# Side-chain swaps in a nanobody against a Pseudomonas antibiotic biosynthesis monooxygenase

The target is an antibiotic biosynthesis monooxygenase from Pseudomonas.

Target sequence: MTTYQRALIRANNGCDEVLGAYLCEAFDHASSIAGCTAFTIEADPQFSSSWRLNATWESTEAMQAFIGGEQLAQVLSHALQQGWIREINCNVPHSRAAA

Starting nanobody, numbered sequentially along the chain: EVQLVESGGGLVQAGGSLRLSCAASGRIFRFLVTGWFRQAPGKERTFVARITWSSGSTYYADSVKGRFTISRDNAKNTVYLQMNSLKPEDTAIYYCAALVVLEDYSINLYWGQGTQVTVSS

Folding the sequences together gives this model.
Amino acid sequence: MTTYQRALIRANNGCDEVLGAYLCEAFDHASSIAGCTAFTIEADPQFSSSWRLNATWESTEAMQAFIGGEQLAQVLSHALQQGWIREINCNVPHSRAAA
Amino acid sequence: EVQLVESGGGLVQAGGSLRLSCAASGRIFRFLVTGWFRQAPGKERTFVARITWSSGSTYYADSVKGRFTISRDNAKNTVYLQMNSLKPEDTAIYYCAALVVLEDYSINLYWGQGTQVTVSS
């Protein structure tokens, strides 16, 4: 079942550009993420210091493997240790049957 | 609700040691990364050390490398910071931060309220 997930990552003051560039580079090859059918990163239109990440997964299992995987942990831990991240909010994932 | 509680701070003479603890409570599915930050009087909060859940990979700020050790006890949902060879410049409020996956697979960053470490010369 196709699973949709959205996250908002808010940058610390003065870190919005470096955070955004890092996230885009870190997930530049999103097509290589197992079970990921779409992955987008964009500036949030409502919050000037925030990045919106959207992911679509073939299955809930694919999403869960990514969430628990080393790639995500390494990317986020690097950004946190650099002092770029102020806040992370991830919506509860939802699934939709194909039409 | 997830809560992080730091403990183990106090007053110590230069050259001494302290061990900080960060205990997590709440409905946590797993940790992604837990770390320590510190804020000295009149300064911004800065990174000290972090440990990843999946691999146990550690990373330290240059100013503490070789003196501080981060470790974890997964059974107790607790992360430790062993601080050896303490210097007056280590004086700060130490904050625990955790990036966690909740049982509904949402991801959140939590901060503790801090514990004071004072190193006298």

Nothing here was tested at the bench, so every structure and every change in binding is a model's prediction.

## S54G and D104N

In the nanobody's CDR2, S54 hydrogen-bonds to the target's E70, while D104 in CDR3 rests against the target's V92. With both swapped, the variant is a poorer predicted binder, and the starting design remains the current lead.

G54 has no hydroxyl to offer and only grazes E70, whereas N104 keeps the V92 contact. Either the missing bond or the missing negative charge could matter, and a double swap cannot tell us which.

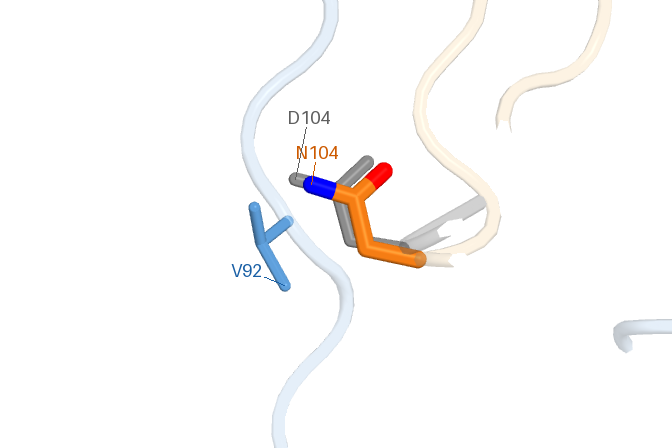
D104N beside the target's V92, with the old side chain in gray, the new one in orange and target residues in blue. Only one of the repeated predictions is pictured each time, with dashes for its possible hydrogen bonds; only those that persist from model to model count as bonds in the text.

## S55P and S106G

The nanobody's S55 also hydrogen-bonds to E70, and its S106 just brushes the target's C90. Predicted binding is essentially unchanged by these swaps, so the lead stays.

P55 cannot donate a hydrogen bond, and G106 makes only faint contact with C90 and V92. The S54 bond to E70 also disappears, as does the contact between the nanobody's Y105 and the target's P93. The serine bonds to E70 therefore seem to contribute little.

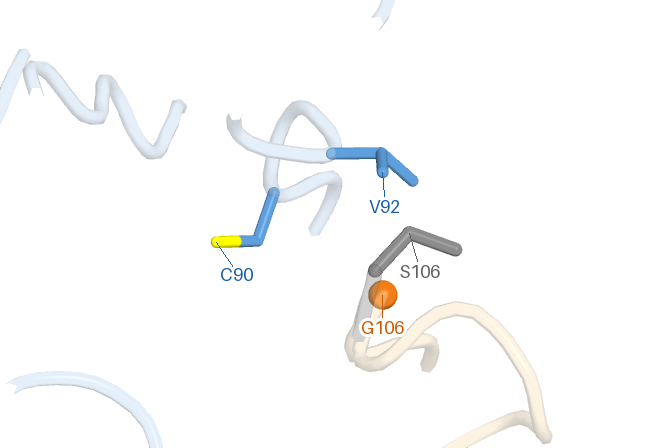
S106G near the target's C90 and V92.

## S54A and N108L

This variant replaces S54, a partner of E70, along with CDR3's N108, which lightly touches the target's I88 and N89. The expected affinity is about the same, and neither swap is kept.

A54 skims E70 and L108 skims I88. The S55–E70 bond goes, together with the D104–V92 and Y105–P93 contacts. Again the E70 bonds look dispensable, which casts some suspicion on D104N in the first variant, though glycine at 54 may have its own cost.

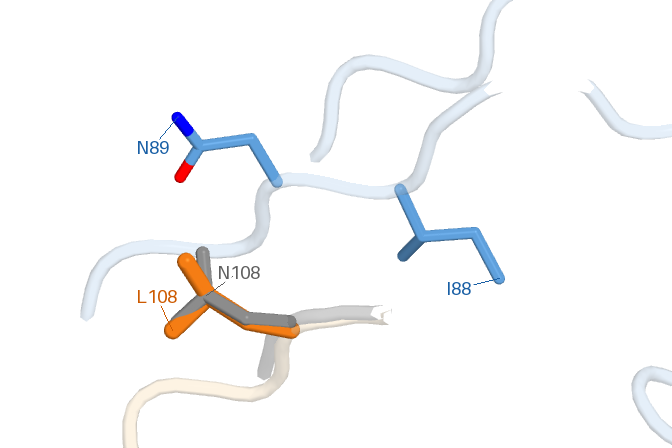
N108L near the target's I88 and N89.

## D104G

Here the nanobody's D104, which lies against V92, changes alone. The swap is expected to reduce affinity and is discarded.

Glycine hardly reaches V92, and neighbouring Y105 loses P93, although the nanobody's R50 gains a hydrogen bond to the target's S77. The previous variant lost the same contacts without a penalty, so they are an incomplete explanation. Aspartate may help through its charge or by steadying the loop.

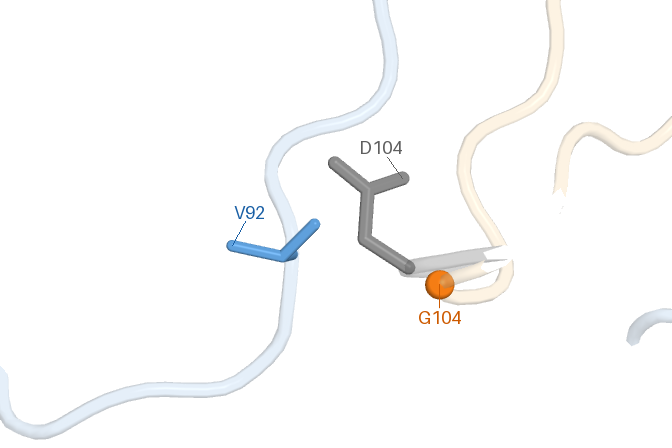
D104G beside the target's V92.

## T52I

T52, in CDR2, makes only glancing contact with the target's E70 and S77. Isoleucine here gives a better predicted binder, which becomes the current lead.

I52 settles against the target's helical residues A73 and Q74. It retains threonine's branched shape but is larger and nonpolar, so it probably buries helix surface that threonine left poorly covered. Because this is a single swap, the credit is clear.

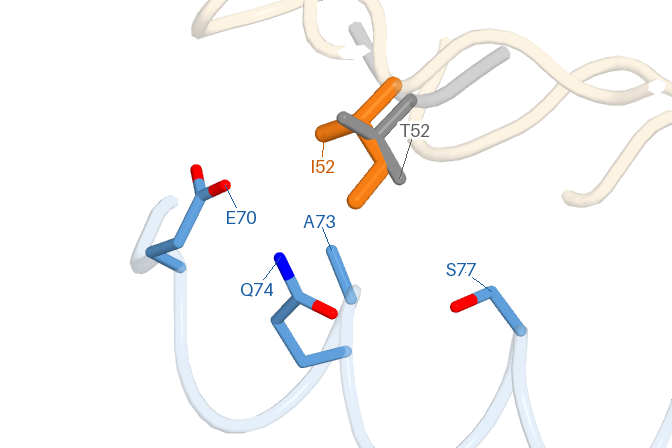
T52I among the target's E70, A73, Q74 and S77.

## L99N

The nanobody's L99, in CDR3, sits against the target's L76 and I88, bridging a helix and a strand. Asparagine makes this a far poorer predicted binder, so leucine stays.

N99 still meets L76 but loses I88. The likely problem is a polar amide in a hydrophobic spot, where it gives up water without finding a hydrogen-bond partner.

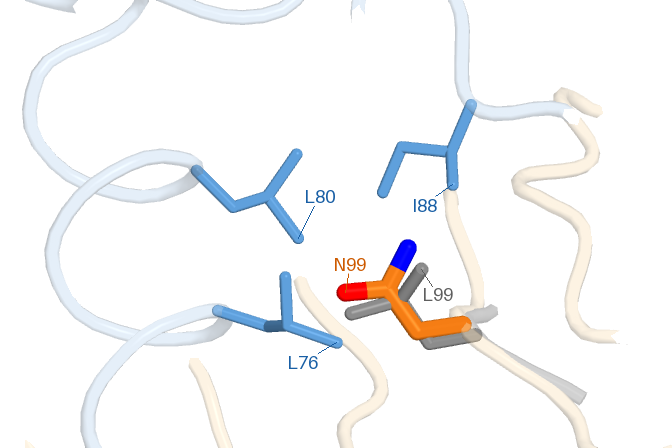
L99N with the target's L76, L80 and I88.

## S55D

S55, the CDR2 serine that bonds to E70, becomes an aspartate. This has no appreciable effect on predicted affinity, and the lead is unchanged.

D55 places a negative charge close to the negative E70. Elsewhere, S106 gains contact with C90, while I52 loses Q74 and L99 loses I88. Water may screen the repulsion at this site. Notice also that L99 can let go of I88 at no evident cost, which supports polarity as the trouble with L99N.

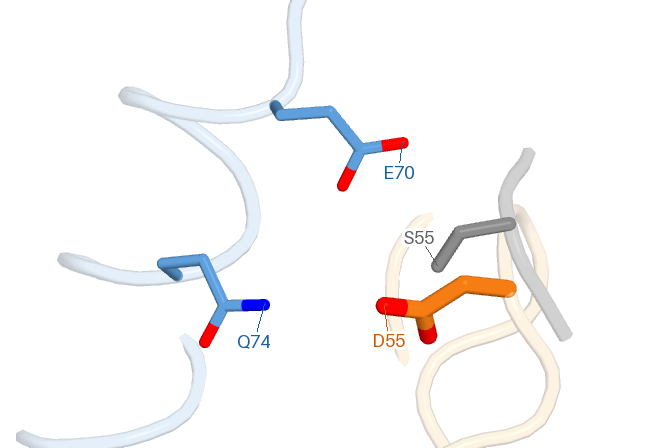
S55D near the target's E70 and Q74.

## S54R and I107L

S54 bonds to E70. In CDR3, I107 contacts the target's I67 and C90, and its backbone hydrogen-bonds to that of C90. Together the swaps are expected to enhance affinity, and both enter the current lead.

R54 hydrogen-bonds to the backbone of the target's G68. L107 gives up side-chain packing with C90 but keeps I67 and the backbone bond. The nanobody's L32 now meets G68 and L72, and S106 meets V92. Arginine's reach and leucine's different branching may let the loops seat more closely, but their contributions cannot be separated.

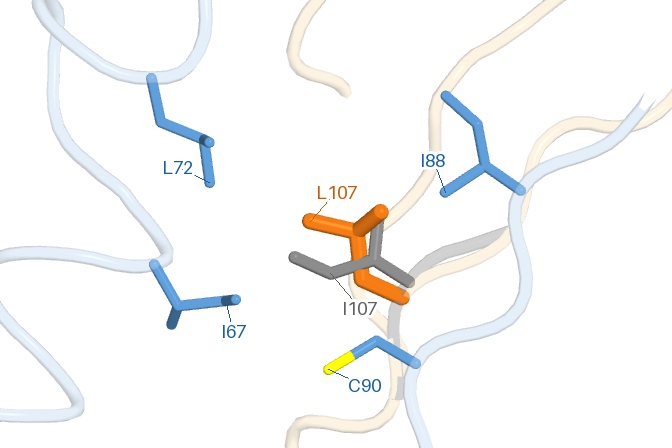
I107L with the target's I67, L72, I88 and C90.

## R30K and L99P

In the current lead, R30 of CDR1 hydrogen-bonds to the G68 backbone, and L99 lies against L76 and I88. The double swap yields a better predicted binder and takes over as the lead.

K30 rests against G68 without the bond, and P99 contacts L76 and the target's L80. L32 also gains A73, and R50 bonds to S77. Unlike asparagine, proline keeps position 99 nonpolar, and its ring may stiffen the base of CDR3. That is plausible, but R30K could share the credit.

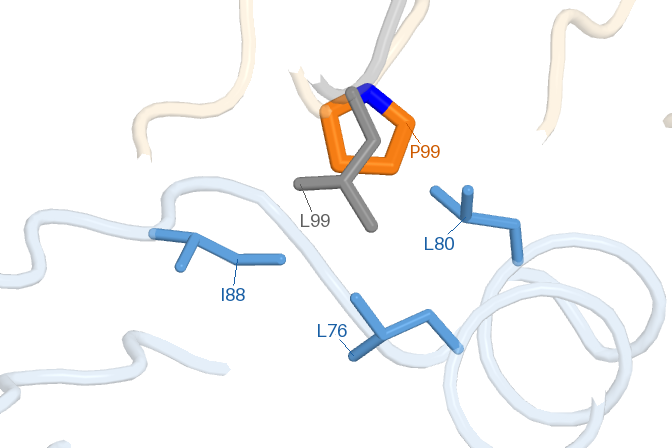
L99P with the target's L76, L80 and I88.

## Y105M and L109I

Both positions are in CDR3. Y105 covers the target's M63, Q64 and P93. L109 contacts L80, E87 and I88 and forms a backbone hydrogen bond with I88. This variant is expected to reduce affinity sharply and is dropped.

M105 keeps the tyrosine's partners, but I109 loses both L80 and the backbone bond. The nanobody's framework residue W111 also loses its hydrogen bond to the backbone of the target's R86, while L107 gains I88. Isoleucine branches nearer the backbone than leucine and may disturb the pairing with the target strand, though losing the aromatic ring at 105 could also hurt.

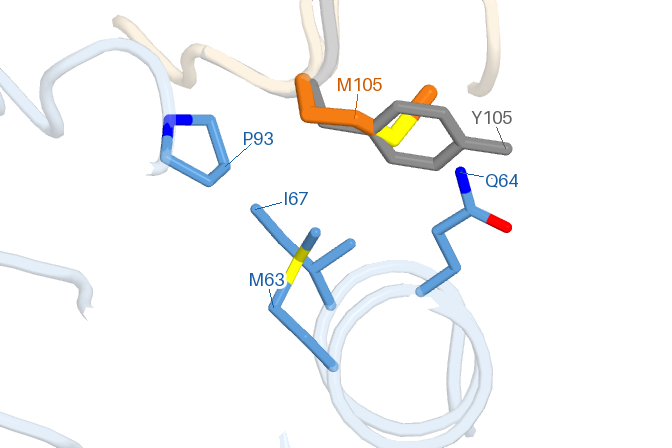
Y105M with the target's M63, Q64, I67 and P93.

## V33K

CDR1's V33 lies against S77 on the target helix. With lysine in its place, the nanobody is a much poorer predicted binder, and the swap is rejected.

The model finds no reliable placement for this variant, so there are no new contacts to interpret. A long, charged side chain probably cannot be accommodated where valine sat so close to the helix.

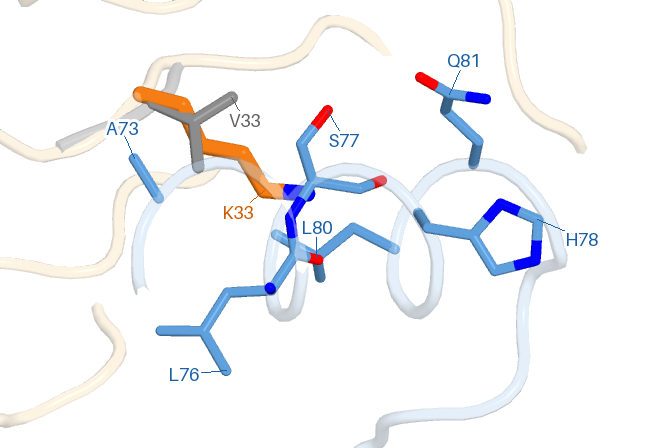
V33K laid onto the current lead's pose, with the target's A73, L76, S77, H78, L80 and Q81.

## D104E and L107D

The nanobody's D104 touches V92, and its L107 contacts I67 while pairing with the C90 backbone. A large drop in affinity is predicted for these swaps, so neither is carried forward.

Again the model cannot settle on how the two proteins meet. D104E preserves the charge, whereas L107D puts a carboxylate where leucine faced the hydrophobic I67. That makes L107D the likelier cause, although it is not tested alone.

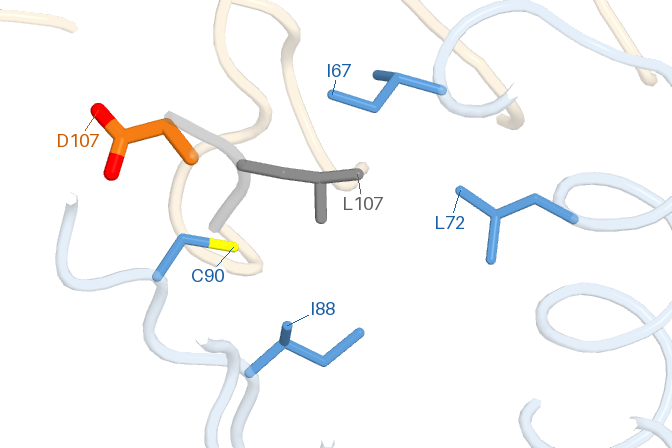
L107D with the target's I67, L72, I88 and C90.

## N108M and L109E

In the current lead, N108 hydrogen-bonds to the target's N89, and L109 contacts L80, E87 and I88. Swapping both produces a far poorer predicted binder, leaving the lead in place.

M108 only brushes I88 and N89. E109 retains I88, including the backbone bond, but loses L80 and E87, and the W111–R86 bond breaks. New V33–L76 and L107–I88 contacts do not compensate. Glutamate likely fits badly near the nonpolar L80 and acidic E87, and the lost N89 bond may add to the cost. Both variants that lose the contact between position 109 and L80 fare very poorly in the predictions.

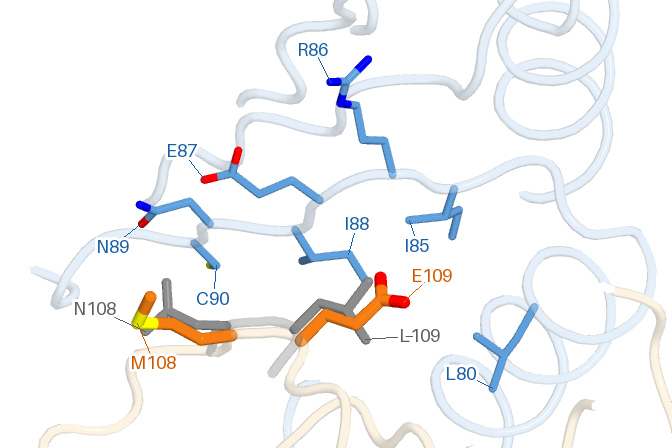
L109E and N108M with the target's L80, I85 and the stretch from R86 to C90.

## L107G and L109Y

These swaps replace the nanobody leucines that contact I67 (L107) and L80, E87 and I88 (L109). They are expected to reduce affinity and are not adopted.

G107 keeps the C90 backbone bond but has no side chain for I67. Y109 preserves the leucine's contacts and adds the target's I85. The nanobody's V33 gains L76 and L80, and its F47 gains L80, while L32 loses G68 and P99 loses L80. The gap left beside I67 may outweigh these gains, or the tyrosine may crowd its neighbours.

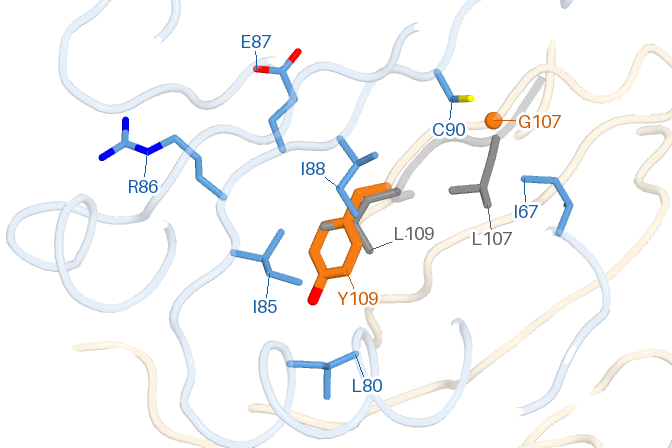
L109Y and L107G with the target's I67, L80, I85, R86, E87, I88 and C90.

## Y59V

The nanobody's Y59, in CDR2, leans on the target's Q81. Valine leaves predicted binding much as it was, so the lead keeps tyrosine.

V59 still touches Q81. R50 loses its bond to Q81, while K30 gains one to the G68 backbone. An aromatic ring appears unnecessary here.

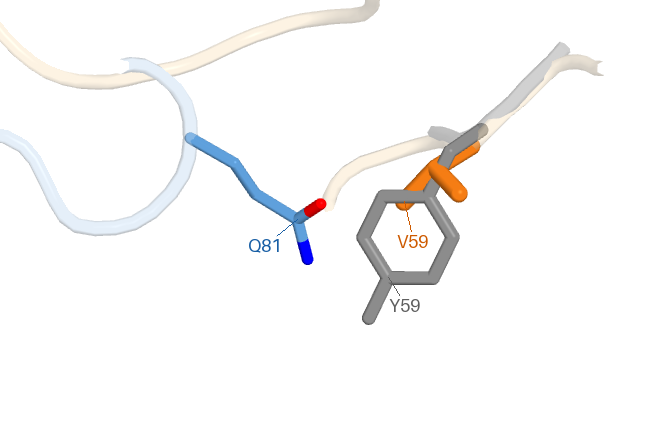
Y59V beside the target's Q81.

## V33I and S106G

In the current lead, V33 rests against the target's S77 and S106 against V92. The variant with both swaps is a poorer predicted binder and is set aside.

I33 keeps S77 and reaches L80, but I52 loses the contact it had made with S77. G106 only grazes C90, N91 and V92. Isoleucine may crowd the helix, consistent with the V33K result. However, the earlier tolerance of S106G does not clear that swap, because S106 has since gained its V92 contact.

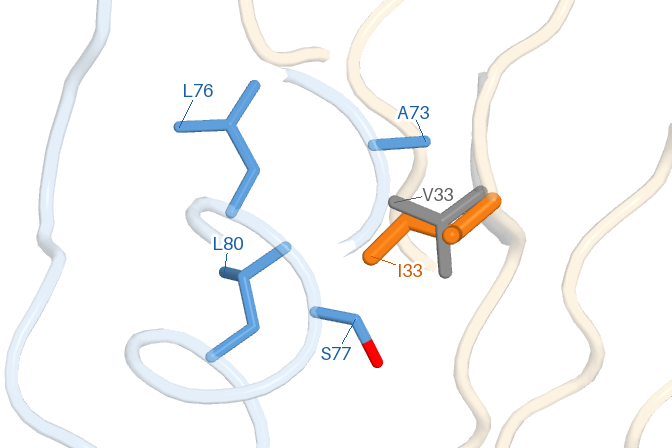
V33I with the target's A73, L76, S77 and L80.

## The resulting design

The best design overall carries R30K, T52I, S54R, L99P and I107L. It is a far better predicted binder than the starting nanobody, and its interface is modelled with confidence.

Final sequence: EVQLVESGGGLVQAGGSLRLSCAASGRIFKFLVTGWFRQAPGKERTFVARIIWRSGSTYYADSVKGRFTISRDNAKNTVYLQMNSLKPEDTAIYYCAAPVVLEDYSLNLYWGQGTQVTVSS

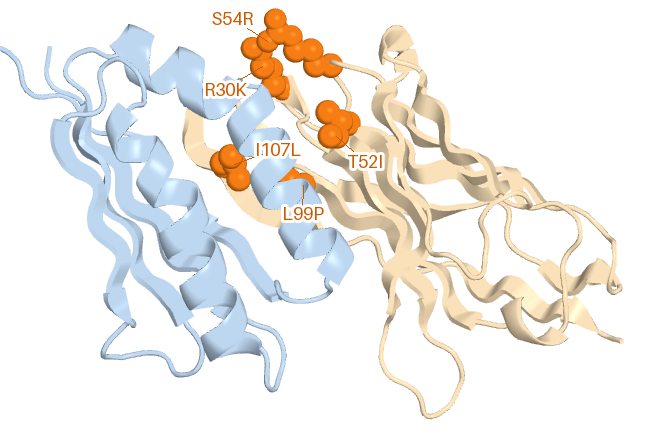
The final complex, with the target in pale blue, the nanobody in pale orange and side chains that differ from the start as orange spheres.

## What this target wants from a binder

The predictions favor nonpolar coverage of the target's helical surface from I67 to Q81, combined with backbone pairing along its R86–C90 strand. Nanobody positions 107 and 109 do both jobs. Leucine suits each, with L107 against I67 and bonded to C90, and L109 against L80 and bonded to I88. The N108–N89 and W111–R86 bonds extend this pairing.

Along the helix, the favored residues are a compact nonpolar one such as proline at nanobody position 99, valine at 33 and isoleucine at 52. L32, F37 and F47 add coverage, and R50 bonds to the target's S77 and Q81. Lysine at 30 and arginine at 54 belong to improved variants, though neither is tested alone. At the CDR3 tip, the predictions favor keeping D104 against V92 and, less certainly, Y105 over M63, Q64 and P93.

The predictions argue against charge at nanobody positions 33, 107 and 109, a polar amide at 99 and glycine at 104. Glycine at 107 and isoleucine at 33 or 109 also deserve caution, although each is seen only in a double swap. Positions 55 and 59 are more forgiving, and hydrogen bonds to the target's E70 are expected to add little.